# Fitting a nanobody to an ATP synthase subunit

How do you grip a surface where oily side chains on β-strands sit beside loops bearing hydroxyl groups and charges? A binder has to displace water from both, and each exacts a different price. That is the problem posed by this site on the ATP synthase F1 complex delta/epsilon subunit N-terminal domain-containing protein from Actinomycetaceae.

Target sequence: MALQVSIVSRQAELFRGEATHVAIPTVTGSLGILPGRQPLLAAMQAGTVDLTLVGGGTRSIDVDEGFASVDEDEVTIVVDRQIGDQSE

The starting binder, a 118-residue nanobody: QVQLVESGGGLVQAGGSLRLSCAASGSGINIEIMGWYRQAPGKQRDFLAVISRSGLISYADSVKGRFTISRDNAKNTAYLQMNSLKVEDTAVYYCAAVDARSPTTLYWGQGTQVTVSS

Predicted structure:
Amino acid sequence: MALQVSIVSRQAELFRGEATHVAIPTVTGSLGILPGRQPLLAAMQAGTVDLTLVGGGTRSIDVDEGFASVDEDEVTIVVDRQIGDQSE
Amino acid sequence: QVQLVESGGGLVQAGGSLRLSCAASGSGINIEIMGWYRQAPGKQRDFLAVISRSGLISYADSVKGRFTISRDNAKNTAYLQMNSLKVEDTAVYYCAAVDARSPTTLYWGQGTQVTVSS
């Protein structure tokens, strides 16, 4: 099972792909998202979105504040801007 | 606690427009995110649109170009302008919100019926 992930900023699409896990930064801590989750709408603070990709690789994207919406394994993350990007 | 009250639903002919409103209330609330979902009979609840306090917006592909979300931060109220309505838009429309104090707790309204007739 996989999450269908889209991460966009005000200016650009930052990521589109499949992941087995997404971690988002919130003011109460990092929140993990797995396939099969009930609908979620969460406020994000500035921090790192961490992706575990299908196939075992990882990707980390540093972002400003935004939100995450999860519905039927579709994860949409919208942020003000990207601060950085790291891939493996 | 956050309470959400939807209004503006009703019967409309195909091609017509409706504007839904959702007012949030509660002691000391700071509504970071407001959104709209809908559920047709026998179907799962579907995401439509969401807006942050700072104006970040996302739409489901099925409604882009026809629906517009906006909000009035002073009134803690979100709006959904629905244009070019189709019979398949018939559903109960639900407001959802996230309060900044509890960023992963999703509050729901009771819903407002929208019926689009051909």

Residues are numbered sequentially along each chain, without an antibody numbering scheme. The target's strands present L41, A42, A43, F67 and V78, while its loops supply R10, T26, T28, E65 and D80. All three of the nanobody's binding loops, CDR1, CDR2 and CDR3, reach the site.

Every structure and binding outcome here is a computer prediction, with no measurement behind it. Each variant is built from the best design so far, the incumbent, and compared with it.

## CDR3 and the edge of the sheet

Q: Binder P103 rests against target T26, V27, T28 and A43, and shares a backbone-to-backbone hydrogen bond with A43. What is the expected binding outcome of P103L?

A: Probably diminished binding, so the starting design stays. The variant cannot be placed reliably on the target. Proline's ring restricts the backbone, and it may hold CDR3 in the shape that the hydrogen bond needs.

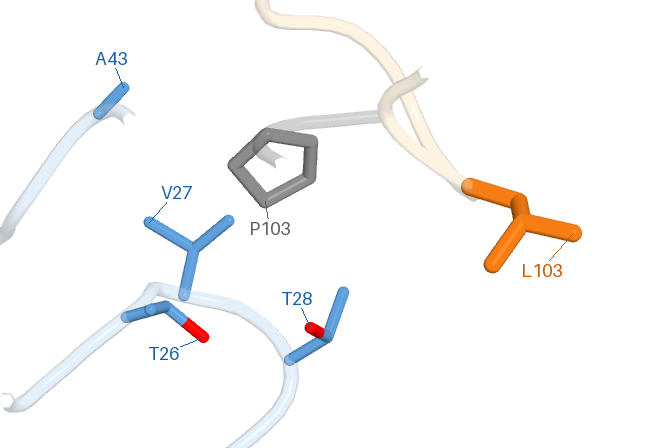
P103L overlaid on the earlier pose, with the old side chain in gray, the new one in orange, and target T26, V27, T28 and A43 in blue. The close-ups each come from a single predicted structure, whose polar contacts are dashed; the text follows the consensus of the predictions, so the two can differ.

Q: Imagine S54N+P103Y, which replaces that proline along with binder S54, a CDR2 residue with a backbone hydrogen bond to target R10. How would affinity compare?

A: Predicted affinity is lower than the incumbent's, and no dependable binding geometry emerges. Losing proline is again a plausible cause, but the two mutations cannot be separated.

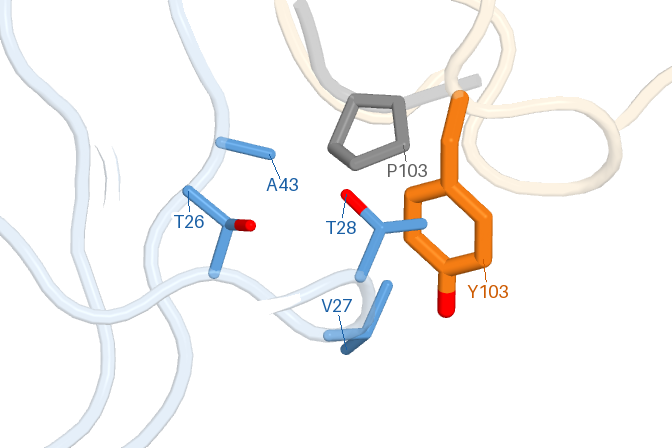
P103Y superimposed on the earlier pose, beside target T26, V27, T28 and A43.

Q: Farther along CDR3, binder L106 touches target L41. How does L106Y alter the interaction?

A: The modelled interaction is diminished, and the new contacts are uncertain. Tyrosine's broad ring and polar tip may fit poorly where two leucines met.

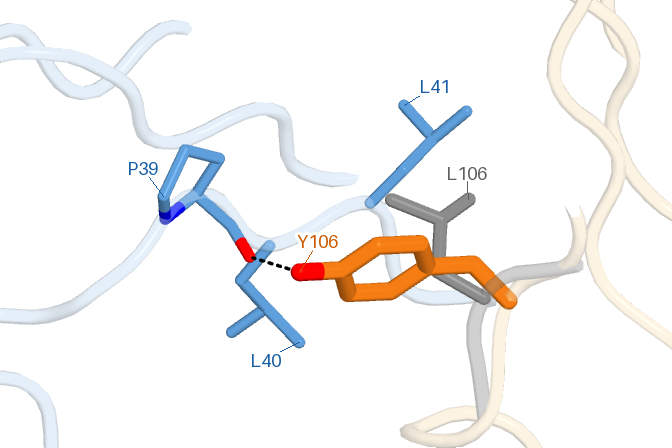
L106Y with target P39, L40 and L41.

## CDR2 and the strands around target F67

Q: Binder L56 nestles among target R10, F67, V78, V79 and D80. If we swap in L56E, does the binder hold on any differently?

A: Yes, it is predicted to lose much of its hold, with no clear bound arrangement. Glutamate could in principle pair with target R10, but burying a charge among nonpolar groups and beside D80 probably costs more.

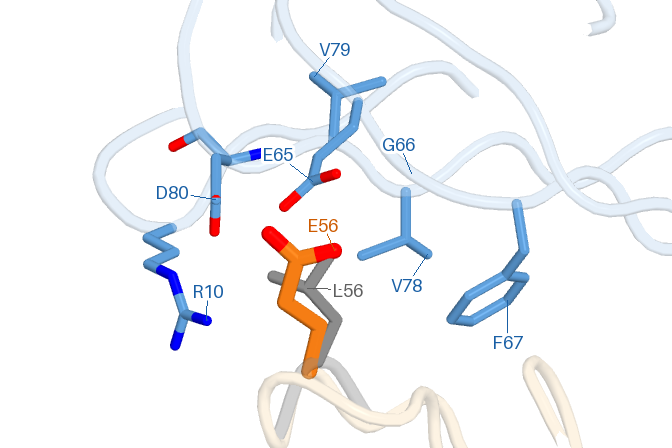
L56E overlaid on the earlier pose, among target residues including R10, F67, V78 and D80.

Q: Binder S58 contacts only target F67. What would you expect S58L to do to binding strength, if anything?

A: Probably strengthen it, and this variant becomes the incumbent. L58 keeps target F67 and reaches T76 and V78, while binder S52 also comes against F67. The larger, nonpolar side chain likely covers strand surface that serine leaves exposed.

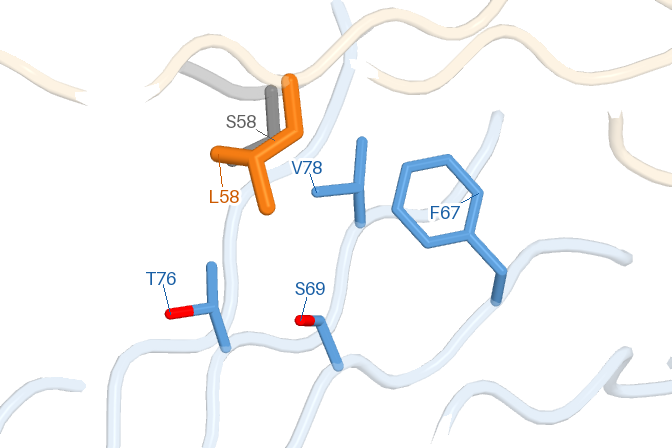
S58L with target F67, S69, T76 and V78.

Q: Next door, binder I57 only grazes target F67 and V78. What outcome should we expect from I57D?

A: Probably unchanged binding, so the incumbent keeps I57. Aspartate brushes the same two residues, and binder S54 gains another hydrogen bond to target R10 without evident benefit. Position 57 seems peripheral enough for a charge to stay in water.

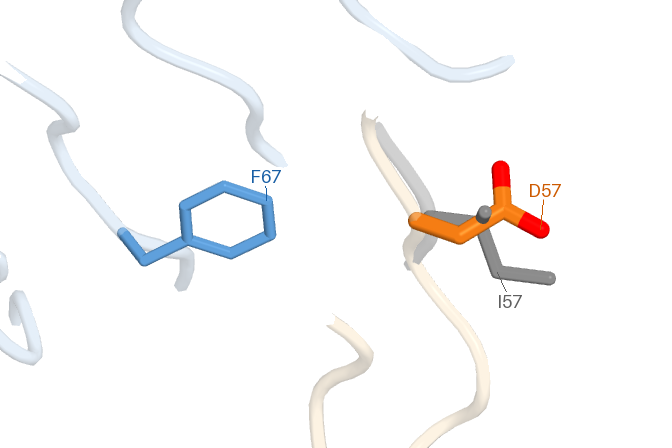
I57D near target F67.

## CDR1 and CDR3 along target L41 to A43

Q: Binder I33, in CDR1, lies against target L41, A43 and F67. How would a version differing only by I33T compare in affinity?

A: Its computed affinity is far lower. Threonine retains target L41 but loses A43 and F67. Although branched like isoleucine, it is shorter and more polar, and apparently cannot bridge the two strands.

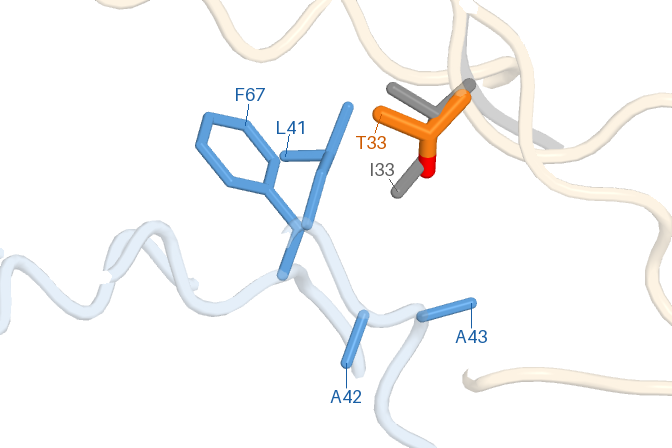
I33T with target L41, A42, A43 and F67.

Q: Binder V98, in CDR3, leans on target L41. How does V98I change the interaction?

A: The predicted interaction is enhanced, and the incumbent now carries S58L+V98I. I98 touches both target L41 and A42, and binder T104 also gains A42, although binder I33 loses L41. One extra methylene group plausibly fills spare room along the strand.

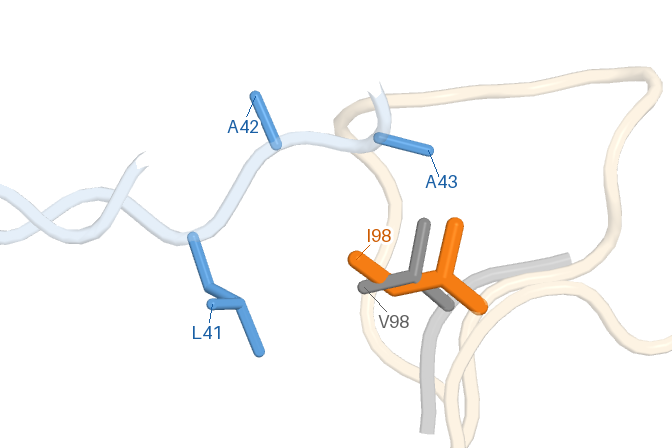
V98I with target L41, A42 and A43.

## CDR2 and CDR3 across the site

Q: Binder L56 sits among target R10, F67, V78, V79 and D80, while binder L106 now just skims target L41. Does L56T+L106A change the binder's hold?

A: Yes, the modelled hold is much weaker, and the variant has no trustworthy placement. Both mutations remove nonpolar surface. The extensive contacts of L56 make it the likelier source of trouble, though this pair cannot establish that.

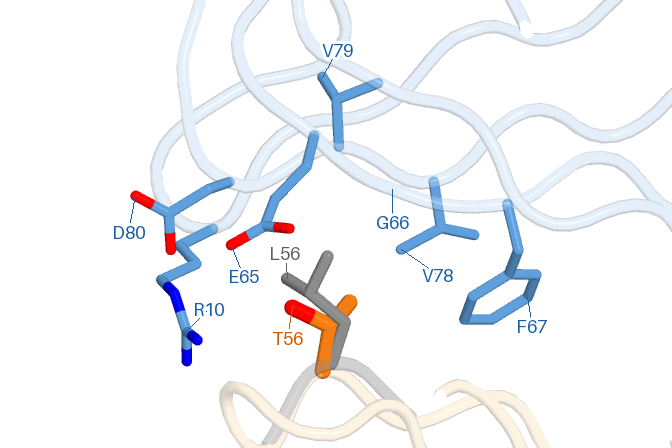
L56T superimposed on the earlier pose, with target residues including R10, F67, V78 and V79.

Q: What would you expect from L56F, which puts an aromatic ring where that same leucine meets target F67 and its neighbors?

A: Probably much weaker binding. No convincing complex is available to inspect, but nonpolar character alone appears insufficient. A rigid, flat ring may not fit a space that accepts leucine's forked tip.

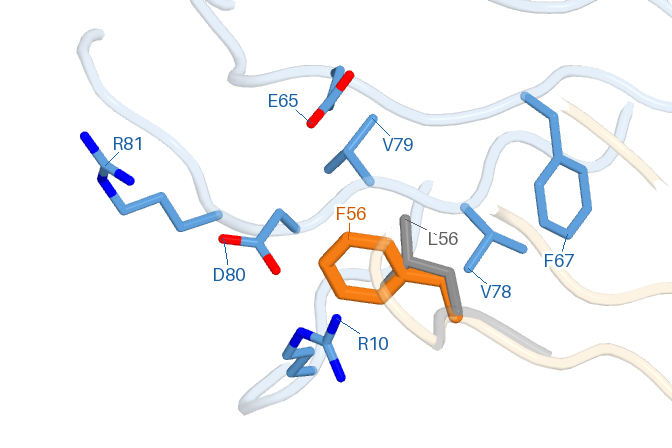
L56F overlaid on the earlier pose, with target residues including R10, F67, V78 and D80.

Q: Binder S54 now hydrogen-bonds to target R10 through both backbone and side chain, and binder I57 lightly brushes target F67 and V78. What is the expected outcome of S54G+I57S?

A: Probably greatly diminished binding. G54 keeps only the backbone bond, S57 remains marginal, and binder L58 picks up target V78, a contact absent from the current incumbent. Since position 57 tolerates aspartate, suspicion falls on glycine's missing hydroxyl and added flexibility, but neither mutation is tested alone.

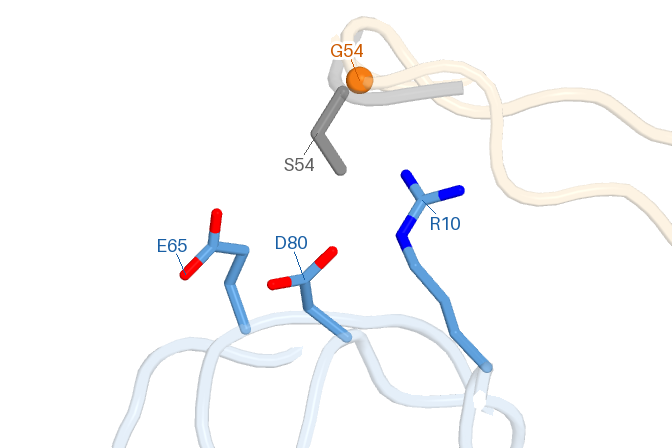
S54G with target R10, E65 and D80.

Q: Binder L58 covers target F67 and T76, and binder I98 covers target L41 and A42. Picture the incumbent with L58E+I98V: how would its affinity compare?

A: Predicted affinity is far lower, and the binding mode is unresolved. The variant undoes the favorable mutation at 98 and puts a charge where leucine met an aromatic ring. Both may contribute.

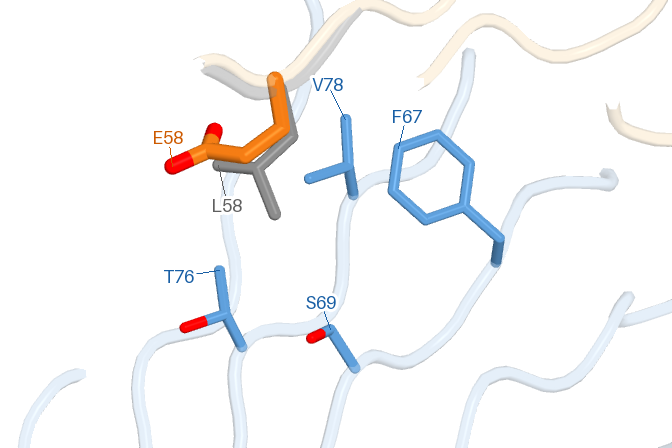
L58E laid over the earlier pose, beside target F67, S69, T76 and V78.

Q: Binder L56 contacts the patch bordered by target R10 and D80, and binder T104 touches target L40 and A42. How does L56R+T104S alter the interaction?

A: The computed interaction is sharply diminished, leaving no reliable contacts to read. Arginine may be too long or be repelled by target R10, while serine lacks a methyl group that could aid packing. Their shares of the loss are unknown.

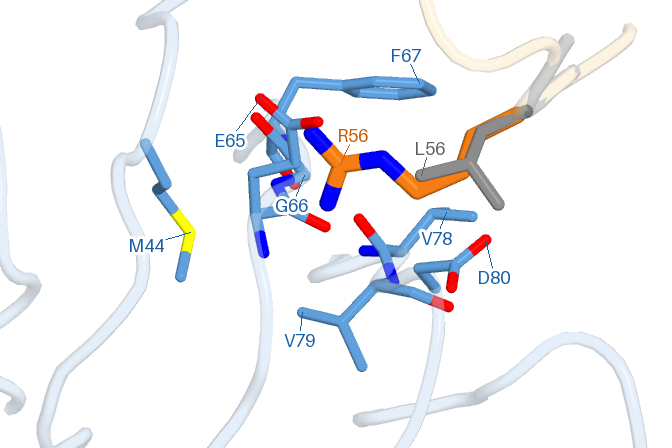
L56R overlaid on the earlier pose, with target residues including E65, F67, V78 and D80.

Q: With binder L56 against the target's F67 patch and binder I98 against target L41 and A42, does swapping in L56F+I98T affect the grip?

A: Yes, the predicted grip is far weaker, with no settled orientation on the target. L56F already causes a large loss alone, so this says little about threonine at 98. The incumbent remains S58L+V98I.

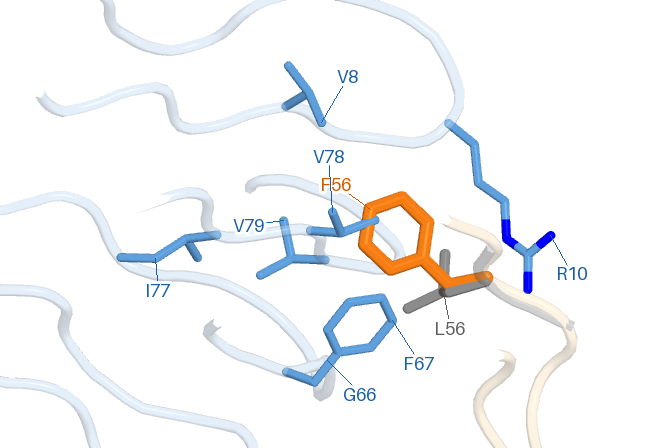
L56F superimposed on the earlier pose, with target residues including V8, R10, F67 and V78.

## Around target F67 and A43

Q: Binder E32 touches target A43 and lies near the like charge of target E65, while binder V50 rests on target F67. What would you expect E32P+V50E to do to binding?

A: Probably weaken it greatly. P32 keeps target A43, and E50 contacts target L41 and F67 and hydrogen-bonds to S69. Binder I33 regains target L41, but CDR3 suffers: I98 loses target A42, and P103 loses its packing against target T26 and A43. A partly buried charge or a proline-distorted CDR1 could outweigh any relief from repulsion.

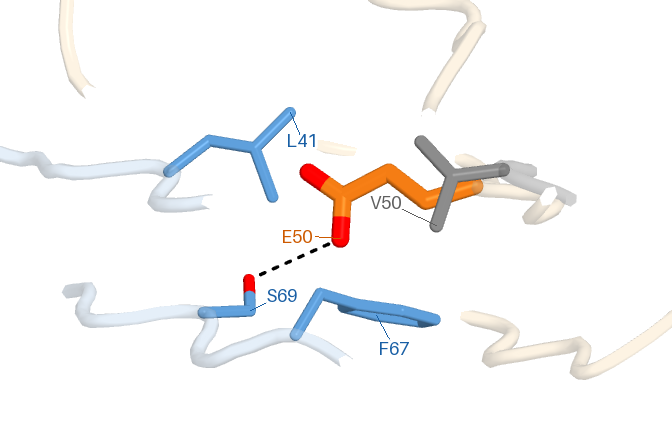
V50E with target L41, F67 and S69.

Q: What is the expected outcome of V50R alone, replacing the valine that meets target F67?

A: Probably diminished binding. R50 touches target L41 and F67 and hydrogen-bonds to S69, and binder I33 regains target L41. These added contacts do not explain the loss. As with glutamate here, a hydrogen bond may not repay the cost of stripping water from a charge.

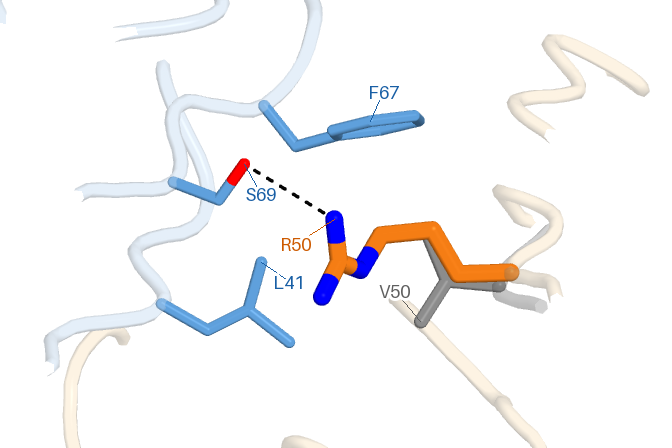
V50R with target L41, F67 and S69.

Q: Binder I33 currently contacts target A43 and F67, and binder I57 skirts target F67 and V78. How would the affinity of I33L+I57M compare?

A: Predicted affinity is higher, and both mutations join the incumbent. L33 spans target L41, A43 and F67, while M57 stays at the fringe. Binder S52 loses target F67, and binder I98 loses target A42. Leucine's different branching may suit this junction better, although a contribution from methionine cannot be excluded.

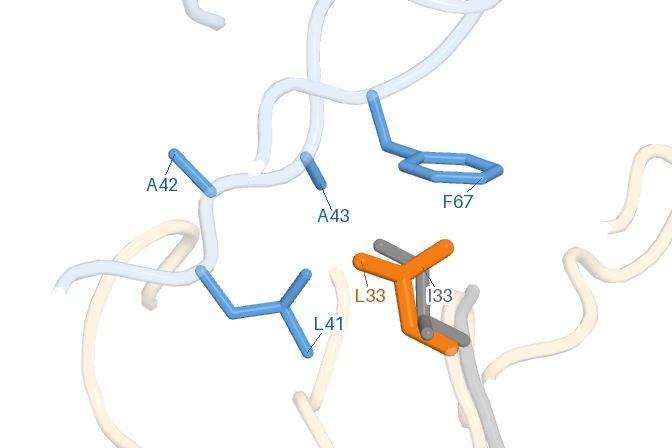
I33L with target L41, A42, A43 and F67.

Q: Binder P103 still lies against target T26, V27, T28 and A43, with its backbone bond to A43. How does P103L alter the interaction in this incumbent?

A: The modelled interaction is greatly diminished. L103 touches only target T26, the backbone bond disappears, and binder T104 loses target A42. A new hydrogen bond from binder S54 to target D80 does not compensate. This supports the idea that proline organizes its stretch of CDR3.

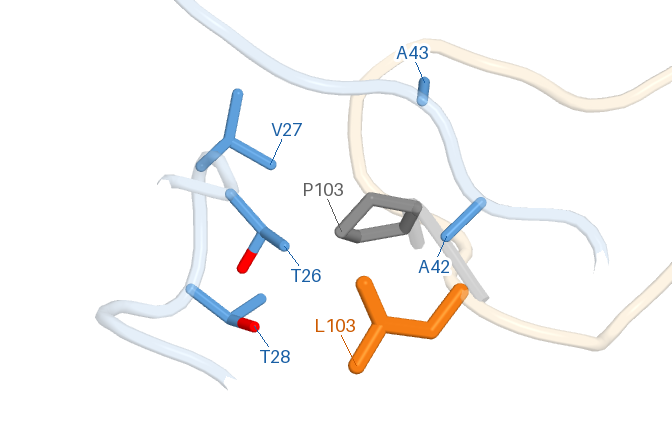
P103L with target T26, V27, T28, A42 and A43.

## What this target wants

The best design overall carries I33L+I57M+S58L+V98I. It is predicted to bind far better than the start, and its interface is modelled with confidence.

Its sequence: QVQLVESGGGLVQAGGSLRLSCAASGSGINIELMGWYRQAPGKQRDFLAVISRSGLMLYADSVKGRFTISRDNAKNTAYLQMNSLKVEDTAVYYCAAIDARSPTTLYWGQGTQVTVSS

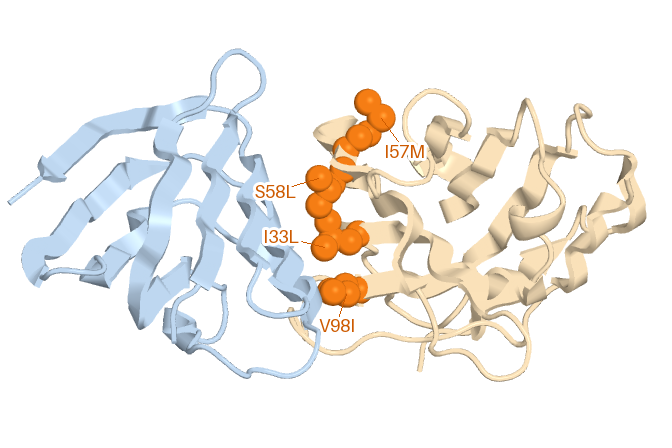
The whole final complex, with the target in pale blue, the binder in pale orange, and side chains that differ from the start as orange spheres.

The predictions favor closely fitted aliphatic side chains over target L41, A43, F67 and V78. On the binder, that means leucine at 56 and 58, isoleucine at 98, valine at 50, and leucine or isoleucine at 33. Shape matters along with oiliness: phenylalanine at 56 and tyrosine at 106 both fare worse than leucine.

Around that core, the predictions favor keeping binder P103, with its backbone bond to target A43, and probably S54, with its hydrogen bonds to target R10. Binder position 57 makes little contact and appears more forgiving.

They argue against a charge at binder position 50 or 56, and probably 58, against a small polar residue at 33, and against replacing P103. On this surface, a new hydrogen bond is no assurance of better predicted binding, and snug nonpolar packing is the better bet.